# A nanobody against an N-acetyltransferase from Eubacteriales

Target N-acetyltransferase: MEWNVEENRLYSQEENGELIAEATFERKENGDININHVYVNPKMRGQSLADKTMKAMVDYLREEGCKATATCTYADSWFDKNKELCKDILSKYKEM

Starting nanobody (VHH): DVQLVESGGGLVQPGGSLRLSCAASGRTFSSSTMGWFRQAPGKEREFVVAIGPFGKTEDAVSLEGRFTISRDNAKNTVYLQINSLRPEDTAVYYCASSNRVGLSHEERFKSGAYWGQGTLVTVSS

The site on the target spanned strand residues (N4, V5, E6, L10, F25, R27, I33), a helical face (D59, Y60, R62, E63, E64) and loop residues (E2, W3, E7, N8, G65, C66). It mixed many acidic side chains with hydrophobic and aromatic ones. Residues are numbered sequentially along each chain, not by an antibody scheme.

All structures and binding effects here were computed rather than measured, and may be mistaken. Each mutant was built on and compared with the baseline, the best design up to that point. The first baseline was the starting nanobody, which had no reliably modelled binding position.

## The binding loops and the target's N-terminal region

H105->F, in the binder's CDR3, was predicted to be damaging. It replaced a polar ring with a hydrophobic one, but neither version settled on the target, so no contact could explain the result.

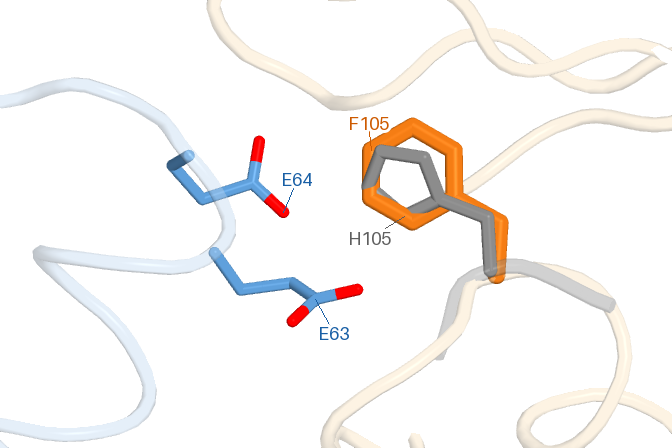
H105->F near target E63 and E64, with the old side chain in gray, the new one in orange and target residues in blue. In every panel, a dashed line is a polar contact in that particular model; a bond that most other predictions lack is treated as absent in the text.

V101->Y, also in CDR3, underperformed in silico. A large aromatic group offers more surface to bury than valine, yet the binding position remained undefined and the cause unclear.

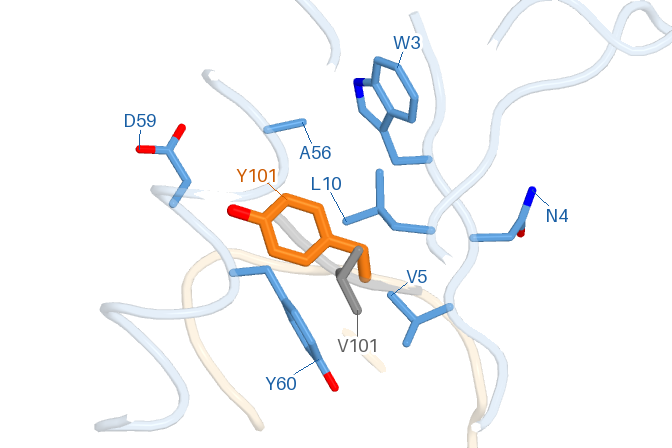
V101->Y with target W3, V5, L10 and Y60.

S31->N, in CDR1, was expected to help, and became the baseline. The complex now had a well-defined arrangement. N31 lay against target V5 and E6, and hydrogen-bonded to the backbone of E7 and N8 and to the N8 side chain. An amide can both donate and accept hydrogen bonds, which may have helped anchor the nanobody on this polar loop.

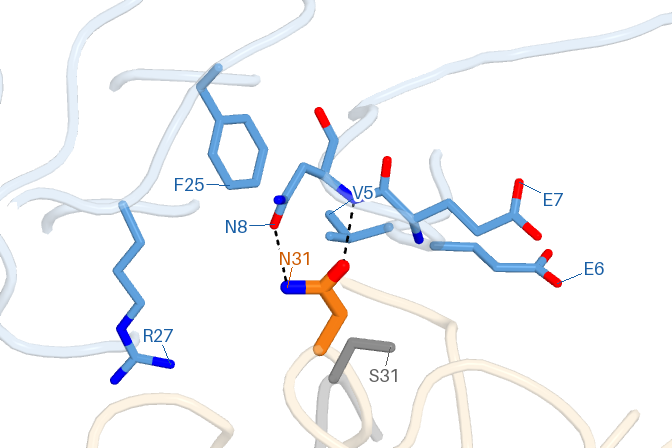
S31->N beside target V5, E6, E7 and N8.

F54->Y, in CDR2, was predicted to be strongly damaging. F54 had nestled among target R27, I33, Y60, E64 and C66, and with tyrosine the nanobody no longer docked reliably. This baseline may have been too fragile to absorb even an added hydroxyl.

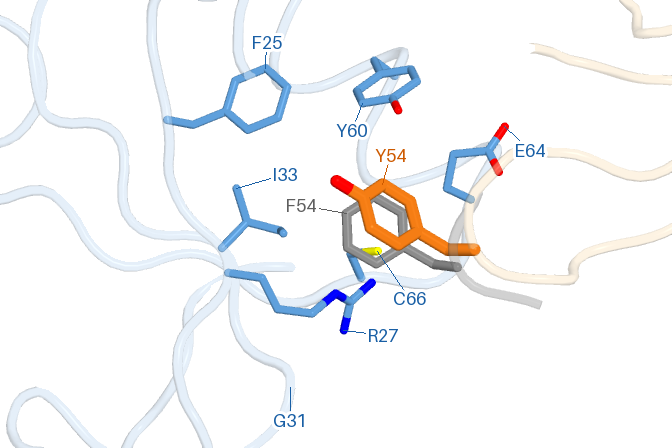
F54->Y among target R27, I33, Y60, E64 and C66.

L103->F, in CDR3, was expected to hurt. The leucine had only grazed target E63, and the mutant lacked a dependable binding position. A bulky nonpolar ring was perhaps a poor neighbour for this acidic stretch of helix.

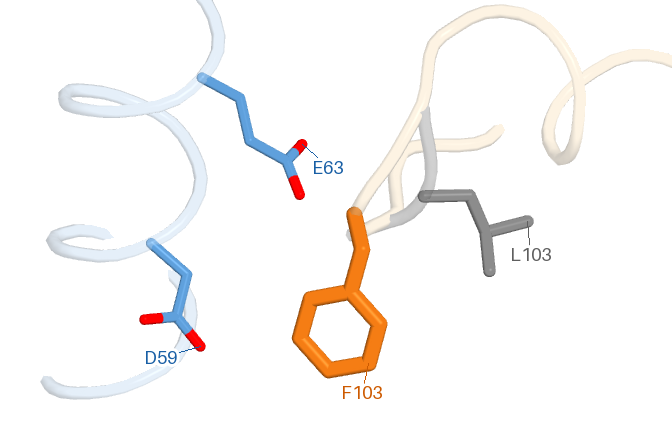
L103->F near target D59 and E63.

## CDR2 and the acidic helix

P53->R, in CDR2, was predicted to stabilize the complex greatly and was carried forward. The proline had rested on target Y60 and E64, with a backbone hydrogen bond to target R27. The arginine reached across to pack against E7 and hydrogen-bond to Y60 and the backbone of E6 and E7, while its own backbone bonded to E64.

Nearby, binder F54 gained a backbone bond to E64, and binder K56 bonded to the backbone of target R62. Binder N31 traded its V5 contact and its bond to the E7 backbone for packing on E7, and the binder's own R27 lost a salt bridge to E6. Arginine probably helped by linking the target's loop and helix with a long, positive hydrogen-bond donor.

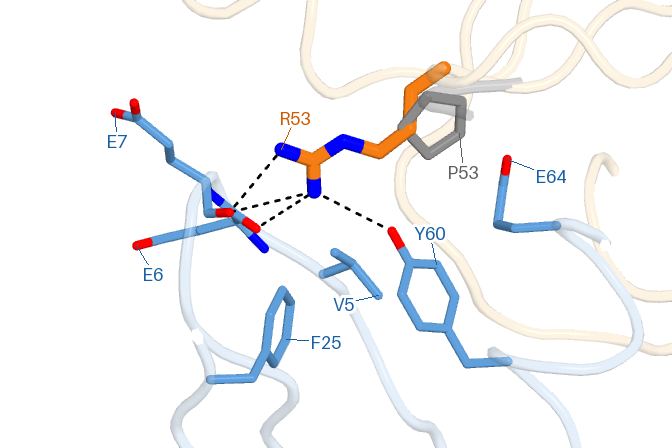
P53->R with target E6, E7, Y60 and E64.

K56->R in CDR2 with H105->F in CDR3 underperformed badly in silico. R56 bonded to the backbone of target E63 instead of R62 and packed on E63 and E64. F105 touched E64, where histidine had made no lasting contact. Meanwhile binder F54 lost its backbone bond to E64, and binder V101 lost its backbone pairing with target W3 and its L10 contact, though it gained V5. The lost backbone bonds may have outweighed the new packing.

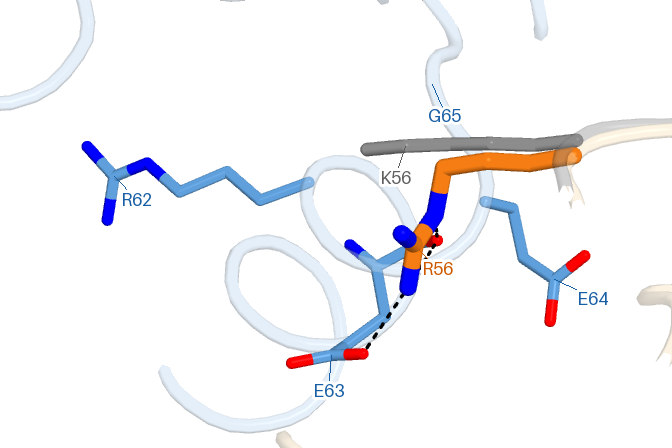
K56->R beside target R62, E63 and E64.

K56->R with E58->K, both in CDR2, was predicted to destabilize the complex. R56 kept the lysine's contacts with target R62 and E64, and K58 formed a salt bridge to E63 where the glutamate had no stable partner. Binder V101 gained contact with target V5, while L103 left D59. These changes did not explain the decline, but an added salt bridge was evidently no guarantee of improvement.

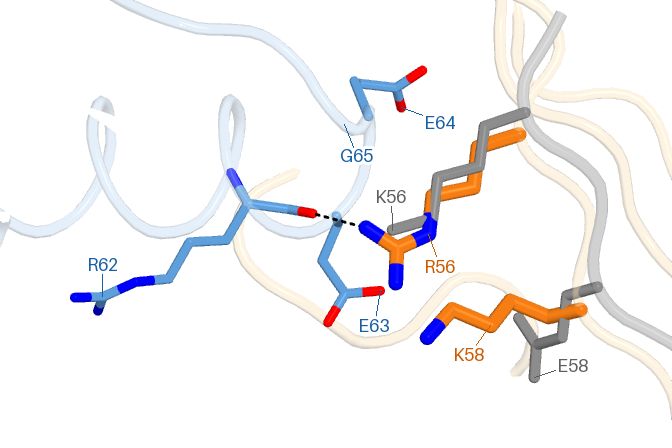
K56->R and E58->K with target R62, E63 and E64.

## The hydrophobic contacts and their surroundings

N31->S in CDR1 with L103->V in CDR3 outperformed the baseline in silico, and both were kept. The restored serine still lay on target E6 and hydrogen-bonded to the E7 backbone, where asparagine had by then only been packing. V103 merely brushed E63, whereas leucine had rested on D59. Binder V101 shifted from target L10 to V5, and R53 gave up its E6 backbone bond and E7 packing. Smaller side chains may have let the loops seat better, though neither substitution could be credited alone.

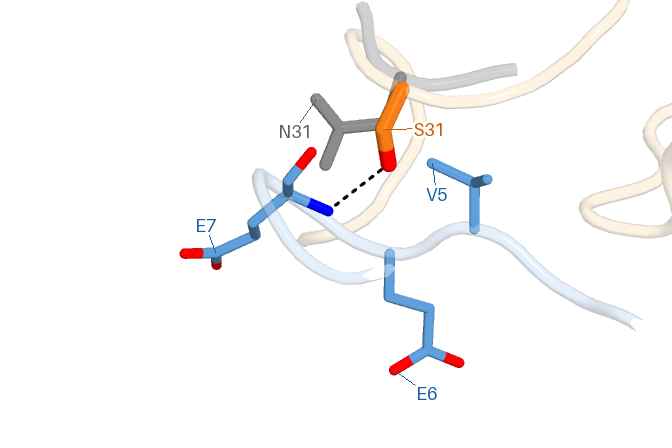
N31->S beside target V5, E6 and E7.

F54->Y with F109->L, in CDR3, was expected to hurt. Y54 kept the packing on target R27, I33, E64 and C66 but lost the backbone bond to E64. Position 109 stayed clear of the target with either residue. Binder S31 lost its bond to the E7 backbone and G102 its backbone bond to E63, while R53 regained its E6 and E7 contacts and N99 added a bond to the backbone of target V5. Either substitution could have driven this shift.

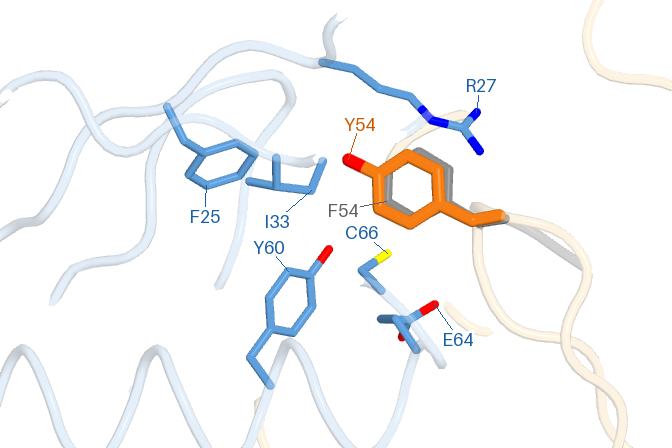
F54->Y with target R27, I33, E64 and C66.

V101->L was predicted to be highly damaging. Valine had packed on target W3, V5 and Y60 while pairing with the W3 backbone. Leucine kept that pairing, W3 and Y60, but left V5 and extended to L10, A56 and D59. Binder S31 and G102 again lost their bonds to E7 and E63, with the same gains at R53 and N99. The longer side chain probably nudged CDR3 out of place despite touching more of the target.

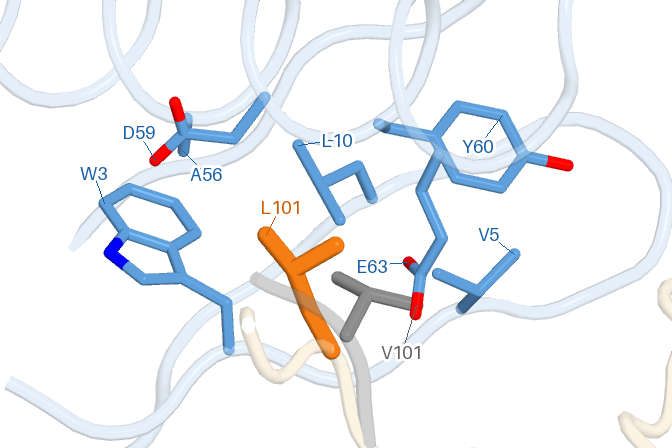
V101->L among target W3, V5, L10, A56, D59 and Y60.

F54->Y with K110->R, in CDR3, was predicted to be tolerated, with no real gain, and the baseline stood. This time Y54 preserved both the phenylalanine's packing and its backbone bond to target E64. Neither residue at 110 engaged the target steadily. Tyrosine could therefore fit, and its effect appeared to depend on the rest of the nanobody.

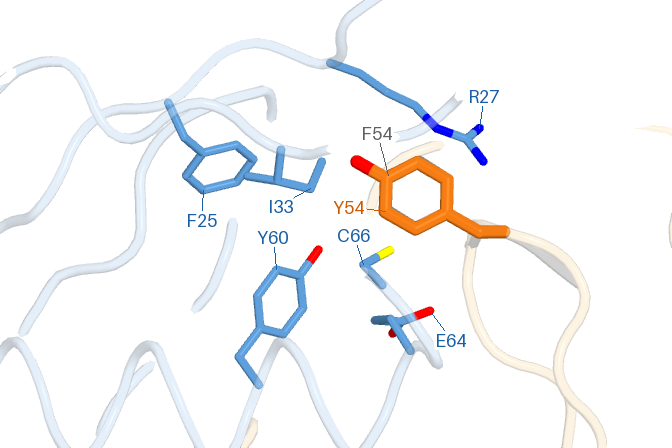
F54->Y against target R27, I33, E64 and C66.

K56->R alone made little difference in silico and was not adopted. Like lysine, arginine bonded to the backbone of target R62 and lay against E64, so either long, basic side chain seemed adequate. This cast suspicion on H105->F and E58->K in the earlier pairs, although those had used a different baseline.

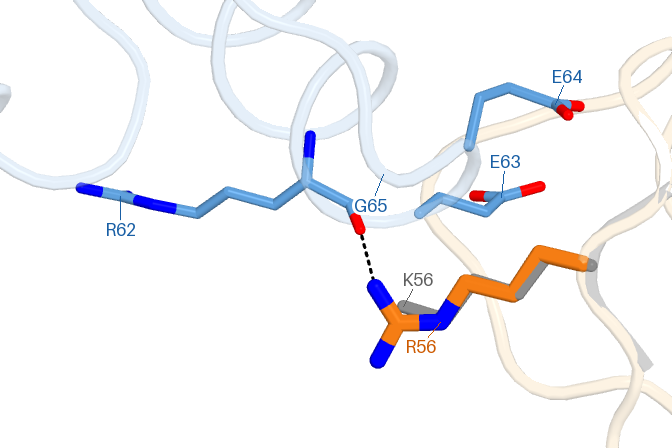
K56->R next to target R62 and E64.

## Between the strand and the helix

T33->P, in the binder's CDR1, was expected to hurt substantially. Threonine had lightly touched target E64, and proline only skimmed V5. Binder R53 lost its hydrogen bond to Y60 while regaining its E6 and E7 contacts, and S31 packed on E7 instead of bonding to its backbone. Proline restricts the backbone and lacks an amide hydrogen, so it may have distorted the support for these neighbours.

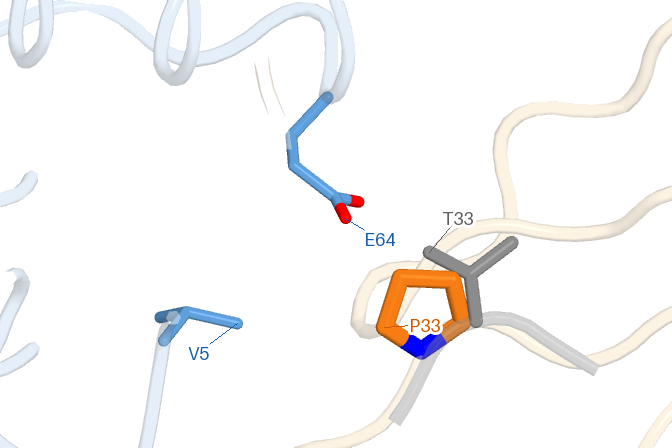
T33->P with target V5 and E64.

R53->I with R108->K, in CDR3, was predicted to destabilize the complex severely. Isoleucine kept the backbone bond to target E64 and packed on Y60, but could not replace arginine's hydrogen bonds to Y60 and the E7 backbone. K108 retained the salt bridge to E63. Binder S31 also lost its E7 bond, and new contacts from S31, F54 and K56 did not compensate. The loss of R53 was the likelier cause, though it was not tested separately.

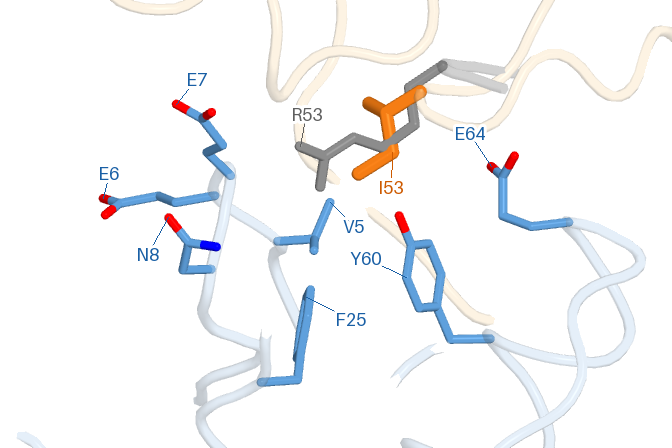
R53->I with target E6, E7, Y60 and E64.

R100->Y with V101->T, both in CDR3, underperformed by a wide margin in silico. R100 had packed on target E2 and formed a salt bridge with it, whereas tyrosine only lay against N4. T101 kept valine's contacts but put a hydroxyl among target W3, V5 and Y60. Binder S31 lost its E7 bond, while S30 gained one and R53 recovered its E6 and E7 contacts. Both the lost charge pair and the added polarity could have been costly.

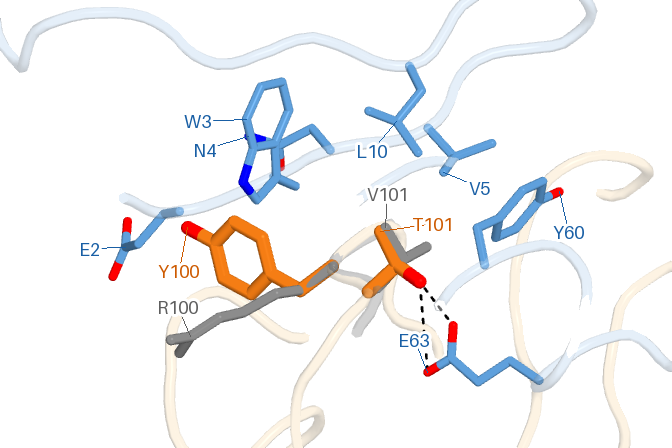
R100->Y and V101->T with target E2, W3, N4, V5 and Y60.

S31->Q in CDR1 with G52->N in CDR2 was predicted to be very damaging. Serine had held target E6 and E7, and glycine had just reached E64, but the mutant had no trustworthy docked structure. Glutamine may have been too long, or asparagine unsuited to the glycine's place. The pair could not distinguish these possibilities.

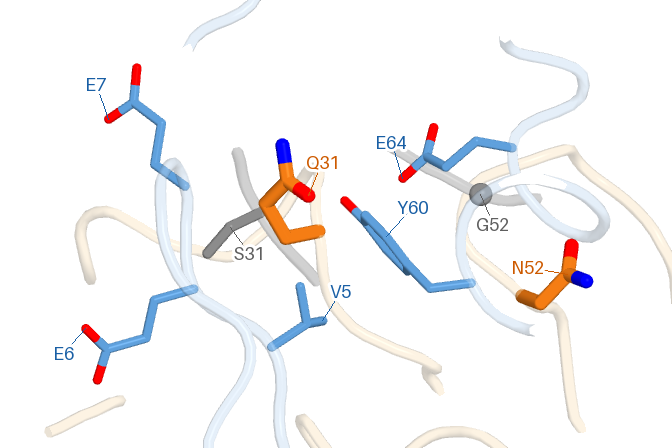
S31->Q and G52->N near target E6, E7 and E64.

N99->I with G102->K, both in CDR3, was expected to hurt. I99 kept the backbone pairing with target V5 and added packing on N4 and E6. K102 kept the backbone bond to E63, packed on W3, A56 and D59, and formed a salt bridge with D59. The contacts alone did not explain the decline. Losing glycine's flexibility, or placing isoleucine against polar residues, might have contributed.

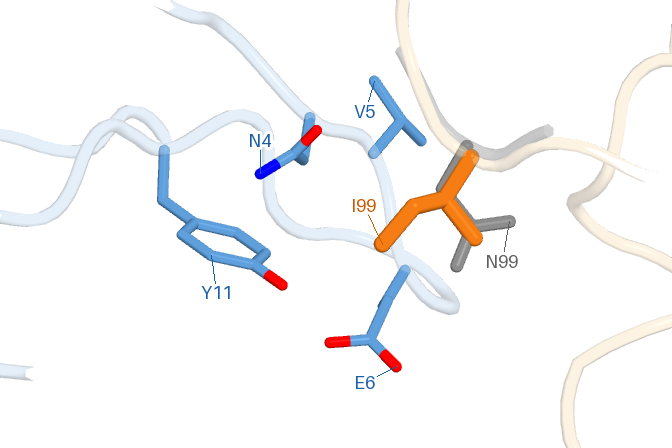
N99->I beside target N4, V5 and E6.

G52->Y was predicted to be tolerated but brought no clear advantage, so it was not kept. Tyrosine lay across target E63 and E64, where glycine had made only a glancing contact. Binder K56 exchanged its E64 packing for a bond to the E63 backbone. There was apparently room for a ring here, but little reward for covering acidic side chains with it.

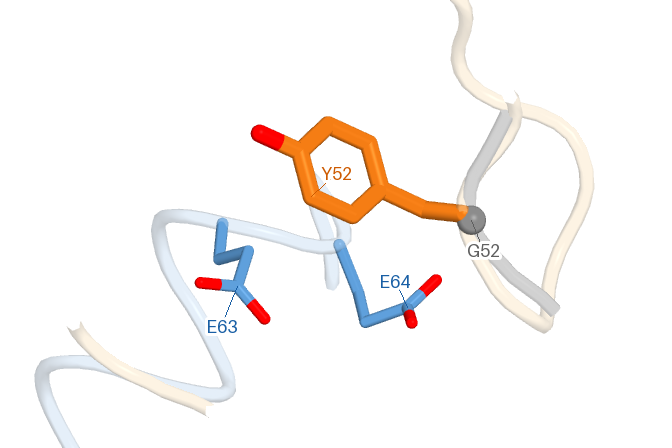
G52->Y against target E63 and E64.

## The complex and the target's preferences

The best design overall was the baseline reached with N31->S and L103->V. Because position 31 had returned to serine, it differed from the start only by P53->R and L103->V. It far outperformed the starting nanobody in silico, and its interface was modelled with confidence.

Final nanobody: DVQLVESGGGLVQPGGSLRLSCAASGRTFSSSTMGWFRQAPGKEREFVVAIGRFGKTEDAVSLEGRFTISRDNAKNTVYLQINSLRPEDTAVYYCASSNRVGVSHEERFKSGAYWGQGTLVTVSS

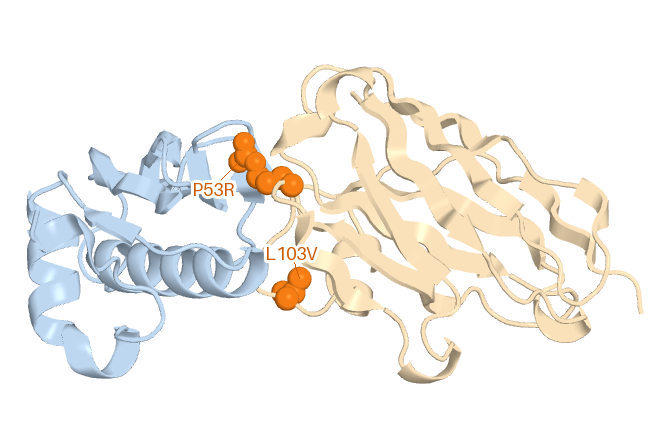
The final complex, with the target in pale blue, the binder in pale orange and the side chains that differ from the start as orange spheres.

The predictions favored a binder that spanned the target's N-terminal strand and acidic helix. In CDR2, that meant arginine at 53 to link the E7 backbone with Y60, and phenylalanine at 54 against target R27, I33, E64 and C66, with both backbones bonding to E64. A long, basic residue at 56 reached the R62 backbone. In CDR1, binder T28 and S31 lay on target E6, with the small, polar serine bonding to the E7 backbone.

In CDR3, the favored design paired the backbones of N99 and V101 with target V5 and W3, and used the G102 backbone to hold E63. Position 101 preferred compact, hydrophobic valine, while positive side chains at 100 and 108 met target E2 and E63.

The predictions argued against larger residues at 101, proline at 33, phenylalanine at 103 or 105, and variants that gave up the arginines at 53 or 100. Extra packing or salt bridges were not reliably rewarded, so the safer course was to preserve the backbone hydrogen bonds on both sides of the site.